# Editing a minibinder against an Actinomycetales ATP-binding protein

The target is an ATP-binding protein from Actinomycetales, and the sequence used here may be just one domain of it.

Target sequence: MRAVSILMEAHMNIIIGVRGSARELAIDVDLDFDELSSRVEAAIRDGSVLDLVDSKKERYLIPANAIGYVQMSEQAERRVGFAIG

The site combines an exposed strand, a neighboring helix and a short loop. Facing it is a 94-residue minibinder.

Starting design: SEAEALIKEADVKDEKDAKKFGKRFRKIVKELAKEDVSDKDLGKIARAGRALVESAKSDDLADKVAAALNRDMRLLAPKGGMVYFAGPKASHNQ

A model of the two together, with the target as the first chain:
Amino acid sequence: MRAVSILMEAHMNIIIGVRGSARELAIDVDLDFDELSSRVEAAIRDGSVLDLVDSKKERYLIPANAIGYVQMSEQAERRVGFAIG
Amino acid sequence: SEAEALIKEADVKDEKDAKKFGKRFRKIVKELAKEDVSDKDLGKIARAGRALVESAKSDDLADKVAAALNRDMRLLAPKGGMVYFAGPKASHNQ
Repeated sequence: MRAVSILMEAHMNIIIGVRGSARELAIDVDLDFDELSSRVEAAIRDGSVLDLVDSKKERYLIPANAIGYVQMSEQAERRVGFAIG
Repeated sequence: SEAEALIKEADVKDEKDAKKFGKRFRKIVKELAKEDVSDKDLGKIARAGRALVESAKSDDLADKVAAALNRDMRLLAPKGGMVYFAGPKASHNQ
């Protein structure tokens, strides 16, 4: 029981502020903080695509040039949001 | 709140402005780092930092502002929260 809890990954909330827009994308992922942080930093640094699969198995491909900011936090309470066009 | 004031007042014309607004931003981050950080607090700081980056008069200044804000956000990493700001040059392919 506790061993199962240890094996479950941290749950992260992501909010992406779209460049030049008040629009936000809310994505809920099953990655730990360090792994997510590394991916976000690399995508912004390299000008590449941030490729995420959310908790409901939906895929988001976010080009770095669409990103104004990426907000991320460890989820204490689960919240599911979609900001898909 | 201080973040909302920063959003309204953001006007980074030169490096002096970048330092002035940067100090206000850092103060907000330091206060947040004293306690558990909520998603609402992160959202306010994210919009404040974005306002600073977008108010910068040149792409070079905007990138410097974003880099400085990202350094300040490291204070929140132990709290399980983070915001990364992308300057305009992040839109360049490698």

The binder lays its own strand alongside target Gly68 to Met72, while its third helix crosses target Tyr69 and Gln71. All structures and binding effects here are model predictions, and experiments might show something different. Each mutant is compared with the working design, the best one so far.

## 1. Leu42 to Ile

Binder Leu42, in the third helix, rests against target Gln71. With Ile in its place, predicted binding is far weaker.

Ile still reaches Gln71, but the backbone hydrogen bond between binder Gly80 and target Glu74 disappears. Ile branches closer to the backbone and suits helices less well than Leu, so it may unsettle the way helix and strand meet the target together.

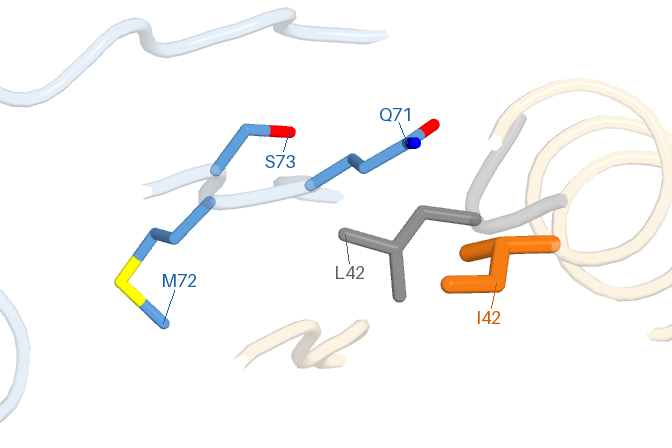
Binder Leu42 to Ile near target Gln71, Met72 and Ser73, with the old side chain gray, the new one orange and target residues blue. These views use one predicted model apiece and draw its polar contacts as dashes; a bond that most other predictions lack is treated as absent in the text.

## 2. Pro88 to Asp

Pro88 sits in the loop after the binder's strand and only grazes target Arg19. The edit to Asp is predicted to be tolerated, with no real change.

An acid beside an arginine could form a salt bridge, but Asp stays just as peripheral as Pro. Pro88 remains.

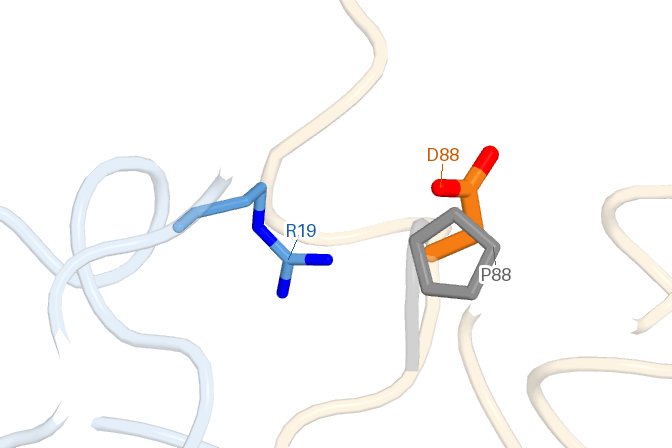
Binder Pro88 to Asp beside target Arg19.

## 3. Ser91 to Asn

Farther along that loop, binder Ser91 touches target Asn65. Swapping in Asn leaves predicted binding about the same.

Asn keeps the contact and adds no hydrogen bond. Either small polar residue seems adequate here, and the working design keeps Ser.

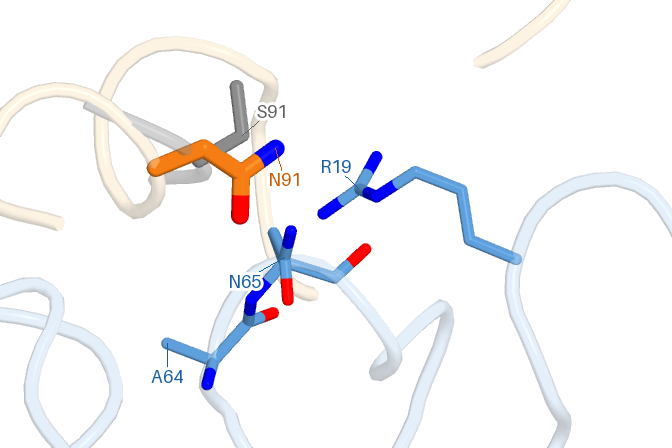
Binder Ser91 to Asn with target Arg19, Ala64 and Asn65.

## 4. Ala86 to Ile

Ala86, on the binder's strand, nestles against target Ile44 and Ile67, and its backbone hydrogen-bonds to Gly68 and Arg19. Changing it to Ile brings a large predicted loss.

Ile keeps both hydrophobic neighbors and the Gly68 bond, and also reaches Tyr69, but the Arg19 bond goes. So do two distant hydrogen bonds, from the backbones of binder Asp39 and Gly80 to target Gln71 and Glu74. The larger side chain probably wedges the partners out of alignment.

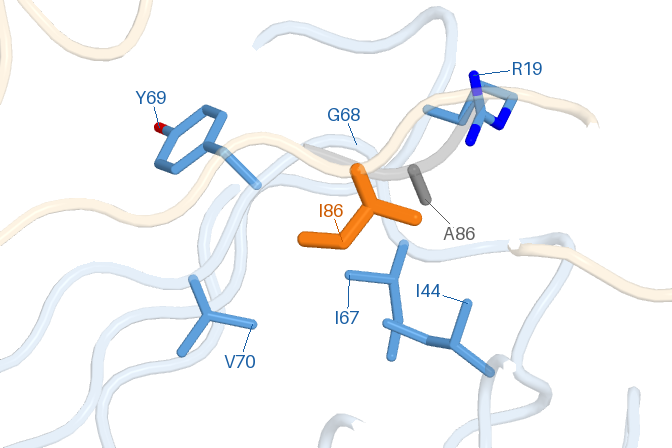
Binder Ala86 to Ile among target Arg19, Ile44, Ile67, Gly68 and Tyr69.

## 5. Ala46 to Tyr

Binder Ala46 lies on the third helix, against target Tyr69. Tyr at this position is predicted to be severely damaging.

The mutant has no reliable bound arrangement, so its contacts cannot be read. Most likely the helix passes so close to the target that a methyl group fits where an aromatic ring cannot.

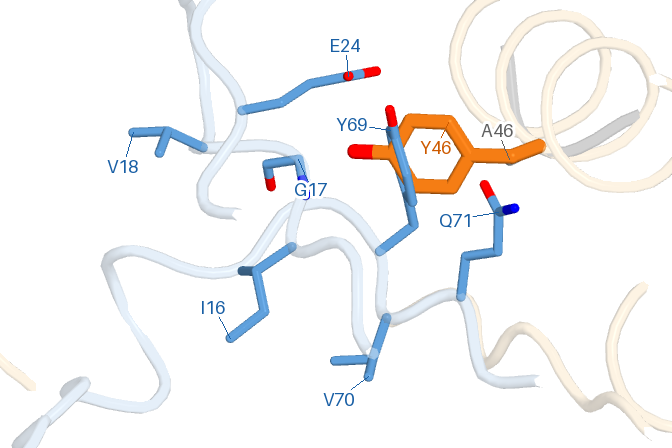
Binder Ala46 to Tyr, overlaid on the working design's pose, near target Val18, Glu24, Tyr69 and Gln71.

## 6. Tyr84 to Phe

From the binder's strand, Tyr84 contacts target Ser37, Val40 and Met72. It hydrogen-bonds to Ser37 and pairs its backbone with Val70. The edit to Phe is computed to be favorable, and this mutant becomes the working design.

Phe gives up the Ser37 hydrogen bond, keeps the other contacts and now touches target Glu41 too. Burying a hydroxyl means stripping away its water, and one hydrogen bond may not repay that cost. A plain ring seems to suit this partly hydrophobic pocket better.

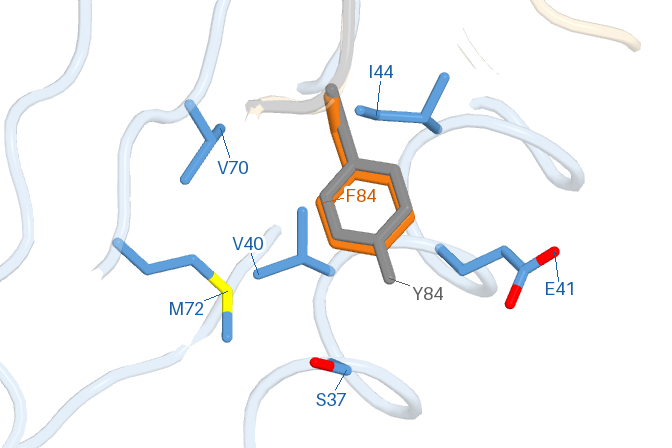
Binder Tyr84 to Phe among target Ser37, Val40, Glu41, Val70 and Met72.

## 7. Val83 to Ile

Binder Val83 points from the other face of the strand, toward target Tyr69 and Gln71. Predicted binding drops sharply with Ile.

Both contacts survive, and binder Glu54 even gains a hydrogen bond to the backbone of target Gly20. The contacts do not explain the loss, though the extra carbon may crowd a snug space.

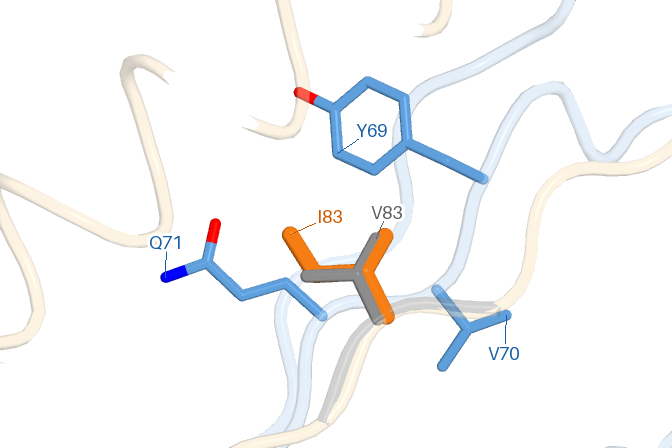
Binder Val83 to Ile beside target Tyr69, Val70 and Gln71.

## 8. Arg50 to Lys

Arg50 extends from the binder's third helix, leaning on target Tyr69 and hydrogen-bonding to the backbones of Val18 and Ser21. Lys gives a predicted gain and is carried into the working design.

Lys preserves those interactions and adds contact with target Gly68, while binder Glu54 bonds to the backbone of target Gly20. Two other links are lost: binder Arg74's salt bridge to target Glu41, and binder Ala77's contact with target Phe33. The compact ammonium group may fit the loop's backbone oxygens more neatly than Arg's broad tip.

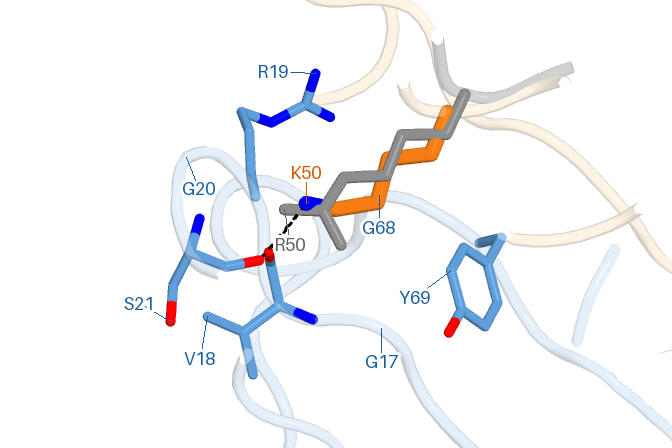
Binder Arg50 to Lys with target Val18, Gly20, Ser21, Gly68 and Tyr69.

## 9. Val83 to Ile, alongside Lys50

Binder Val83, which touches target Tyr69 and Gln71, is changed to Ile again, now with Lys50 present. The result is computed to be unfavorable, though less so than before.

Ile keeps Gln71 but loses Tyr69. Binder Asp39, Leu42 and Phe84 let go of target Ser73, Gln71 and Ser37, respectively, while Lys50 picks up target Gly17 and Phe84 picks up target Ile44. Together, the two Ile mutants suggest that this space is sized for Val.

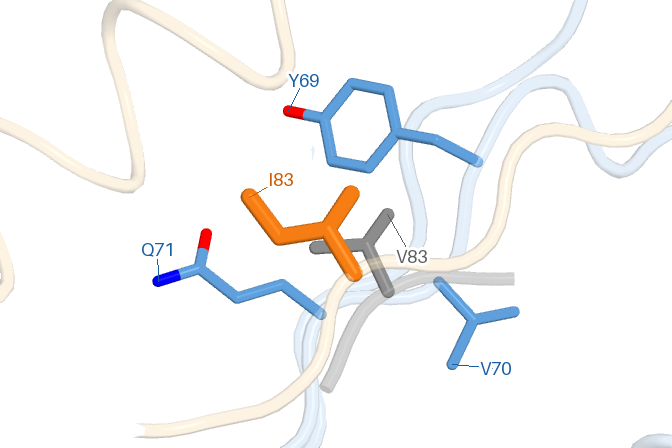
Binder Val83 to Ile in the Lys50 design, beside target Tyr69, Val70 and Gln71.

## 10. Ile28 to Leu

Ile28 belongs to the binder's second helix and has no lasting contact with the target. Leu is predicted to be neutral.

It makes no steady contact either, and a similar hydrophobic residue away from the site presumably changes little. Ile28 stays.

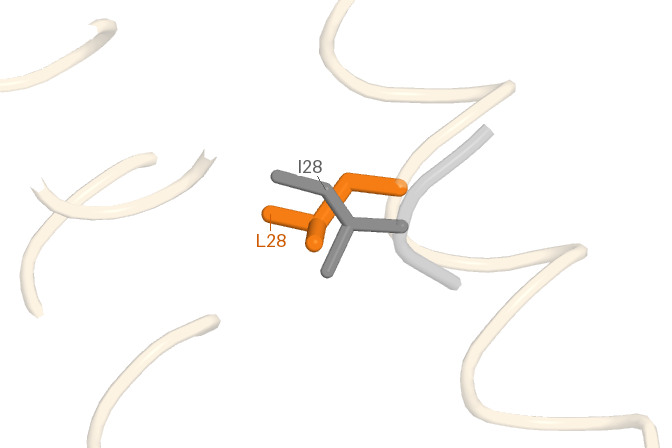
Binder Ile28 to Leu, with no target residue close enough to be drawn.

## 11. Lys50 to Glu

Binder Lys50 bonds to the backbones of target Val18 and Ser21 and lies along Gly68 and Tyr69. Reversing its charge with Glu makes predicted binding weaker.

Only the Tyr69 contact remains. Backbone oxygens need a hydrogen-bond donor, which Lys and Arg supply and a charged carboxylate cannot. That probably accounts for the loss.

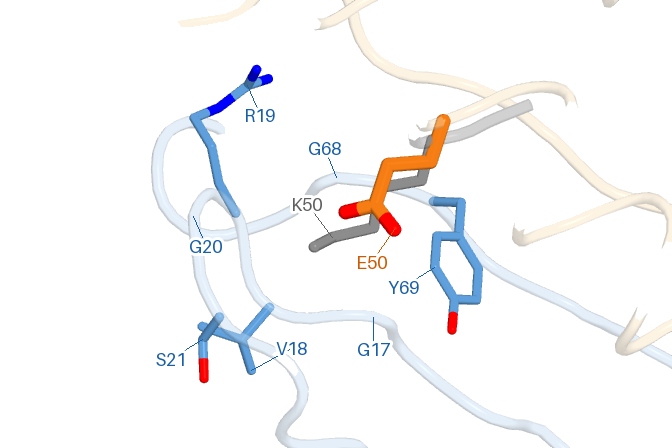
Binder Lys50 to Glu with target Val18, Ser21, Gly68 and Tyr69.

## 12. Lys50 to Asp

The same binder lysine, with its bonds to target Val18 and Ser21 and its contacts with Gly68 and Tyr69, now becomes Asp. This edit is predicted to be damaging.

Like Glu, Asp retains only Tyr69. Added contacts of binder Ala77 with target Phe33 and binder Met82 with target Met72 do not compensate. The loop appears to prefer a long, positive donor, so Lys50 stays.

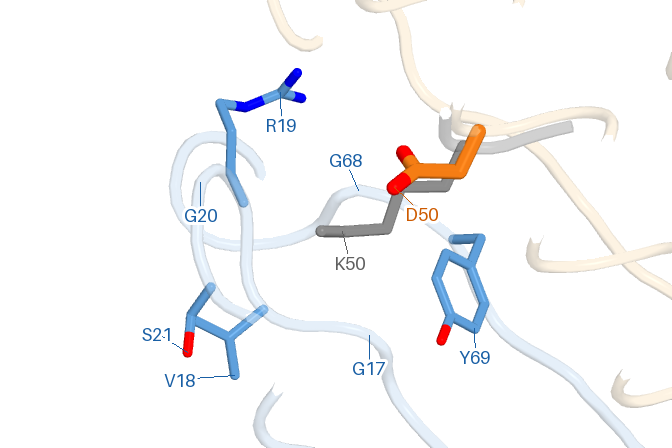
Binder Lys50 to Asp with target Val18, Ser21, Gly68 and Tyr69.

## 13. Asp39 to His

Near the start of the third helix, binder Asp39 hydrogen-bonds to target Ser73 and, through its backbone, to Gln71. His produces no appreciable predicted gain or loss.

It trades the Ser73 bond for another to Gln71 and touches target Ile15. Binder Arg74 also regains its salt bridge to target Glu41. One polar arrangement seems to substitute for another, and Asp39 is retained.

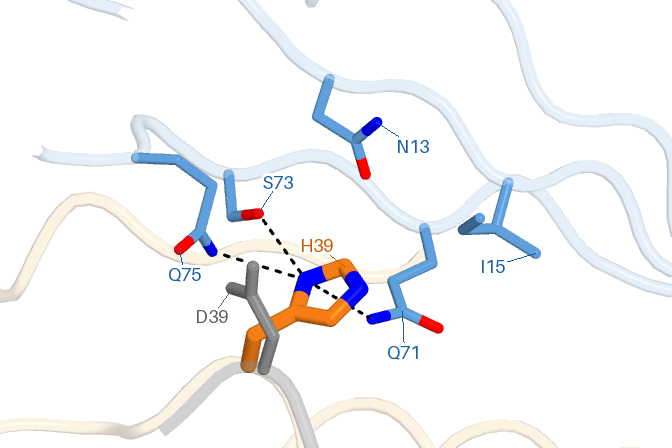
Binder Asp39 to His near target Ile15, Gln71 and Ser73.

## 14. Phe85 to Tyr

Phe85, on the binder's strand, sets its ring against target Tyr69. The edit to Tyr is computed to be strongly unfavorable.

The ring contact persists and the salt bridge from binder Arg74 to target Glu41 forms, but binder Lys50 loses touch with target Gly68. These shifts hardly explain so large an effect. The hydroxyl gains no hydrogen bond to the target and may be an awkward fit in a tight space.

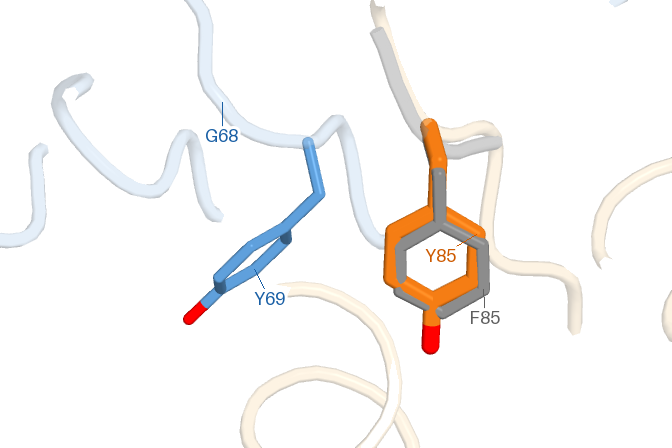
Binder Phe85 to Tyr beside target Gly68 and Tyr69.

## 15. Gly81 to Ala

Gly81 opens the binder's strand and only brushes target Phe33, Met72 and Ser73. Ala is predicted to be advantageous, and it joins the working design.

Its own contacts are just as faint, but binder Arg74 recovers its salt bridge to target Glu41 and binder Ala77 meets target Phe33. Both links have also appeared in mutants with weaker predicted binding, so neither is a sufficient explanation. Ala restricts the backbone more than Gly and may steady the start of the strand.

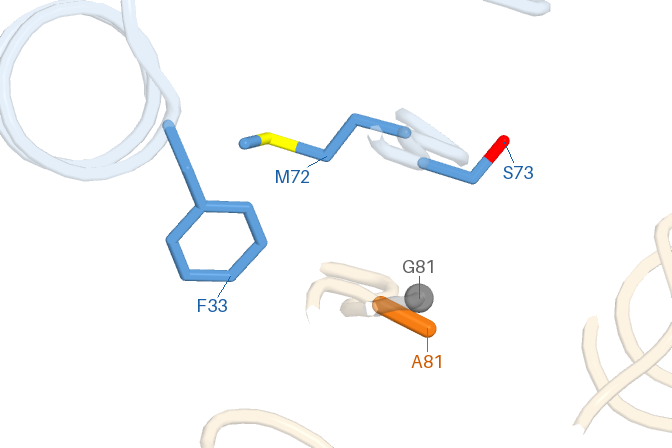
Binder Gly81 to Ala near target Phe33, Met72 and Ser73.

## 16. Gly43 to Gln

Binder Gly43, in the third helix, makes only glancing contact with target Gln71. With Gln there, predicted binding is essentially unchanged.

The new side chain lies against Gln71 and hydrogen-bonds to target Glu24, but binder Arg47 loses contact with target Tyr69. These changes may cancel, and the edit is not kept.

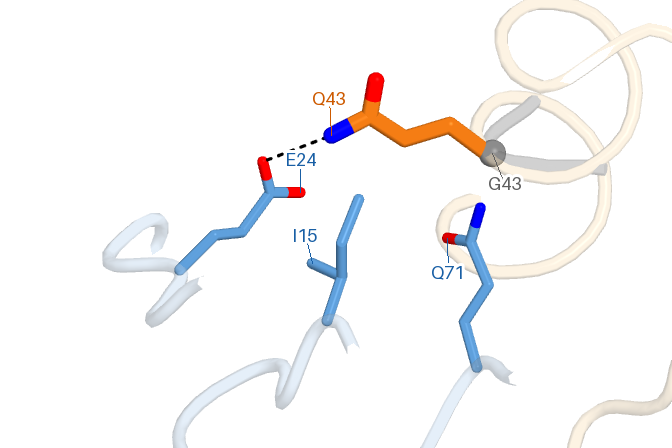
Binder Gly43 to Gln with target Ile15, Glu24 and Gln71.

## 17. Ala90 to Val

In the binder's final loop, Ala90 touches target Ile44. Val is predicted to be tolerated, without an advantage.

It contacts target Gly47 and Ala64 instead, suggesting that the loop can accommodate extra bulk by shifting. Ala90 remains.

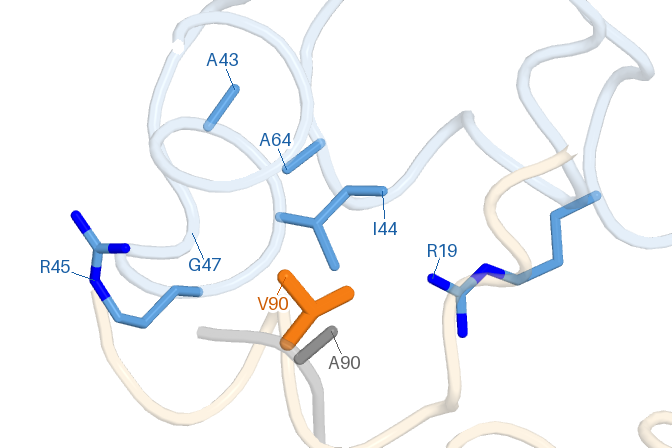
Binder Ala90 to Val near target Ile44, Gly47 and Ala64.

## What this target wants from a binder

The best design is mutant 15, which combines Tyr84 to Phe, Arg50 to Lys and Gly81 to Ala. Its interface is modelled with confidence, and its predicted binding is far stronger than the starting design's.

Final design: SEAEALIKEADVKDEKDAKKFGKRFRKIVKELAKEDVSDKDLGKIARAGKALVESAKSDDLADKVAAALNRDMRLLAPKGAMVFFAGPKASHNQ

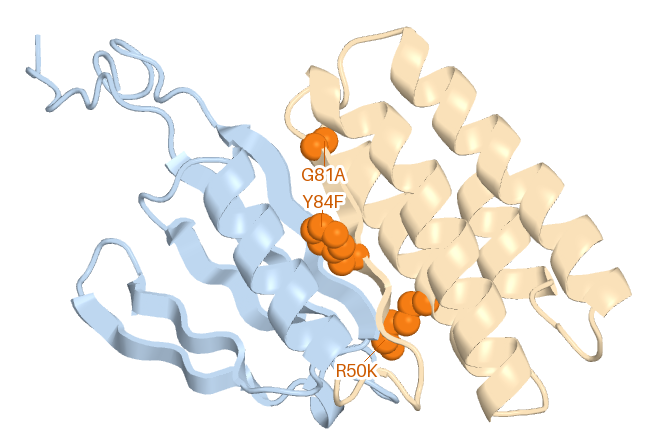
The final complex, with the target pale blue, the binder pale orange and side chains that differ from the start as orange spheres.

The predictions favor a binder built around strand pairing, with the backbones of binder Gly80, Met82, Phe84 and Ala86 bonded to target Glu74, Met72, Val70 and Gly68. On one face, they favor Phe84 in the pocket by target Val40 and Met72, and a small Ala86 against target Ile44 and Ile67. Ala is preferred to Gly at binder position 81.

On the other face, target Tyr69 and Gln71 call for closely fitted hydrophobic side chains: binder Leu42, Ala46, Val83 and Phe85. The target's loop at Val18 to Ser21 is best served by a positive donor at binder position 50, with Lys ahead of Arg. Binder positions 28, 39, 43, 88, 90 and 91 each accept the one alternative tried, without predicted benefit.

The predictions argue against extra bulk at binder positions 46, 83 and 86, Ile at 42, ring hydroxyls at 84 and 85, and acids at 50. At the center of this site, they favor an exact fit over a larger side chain.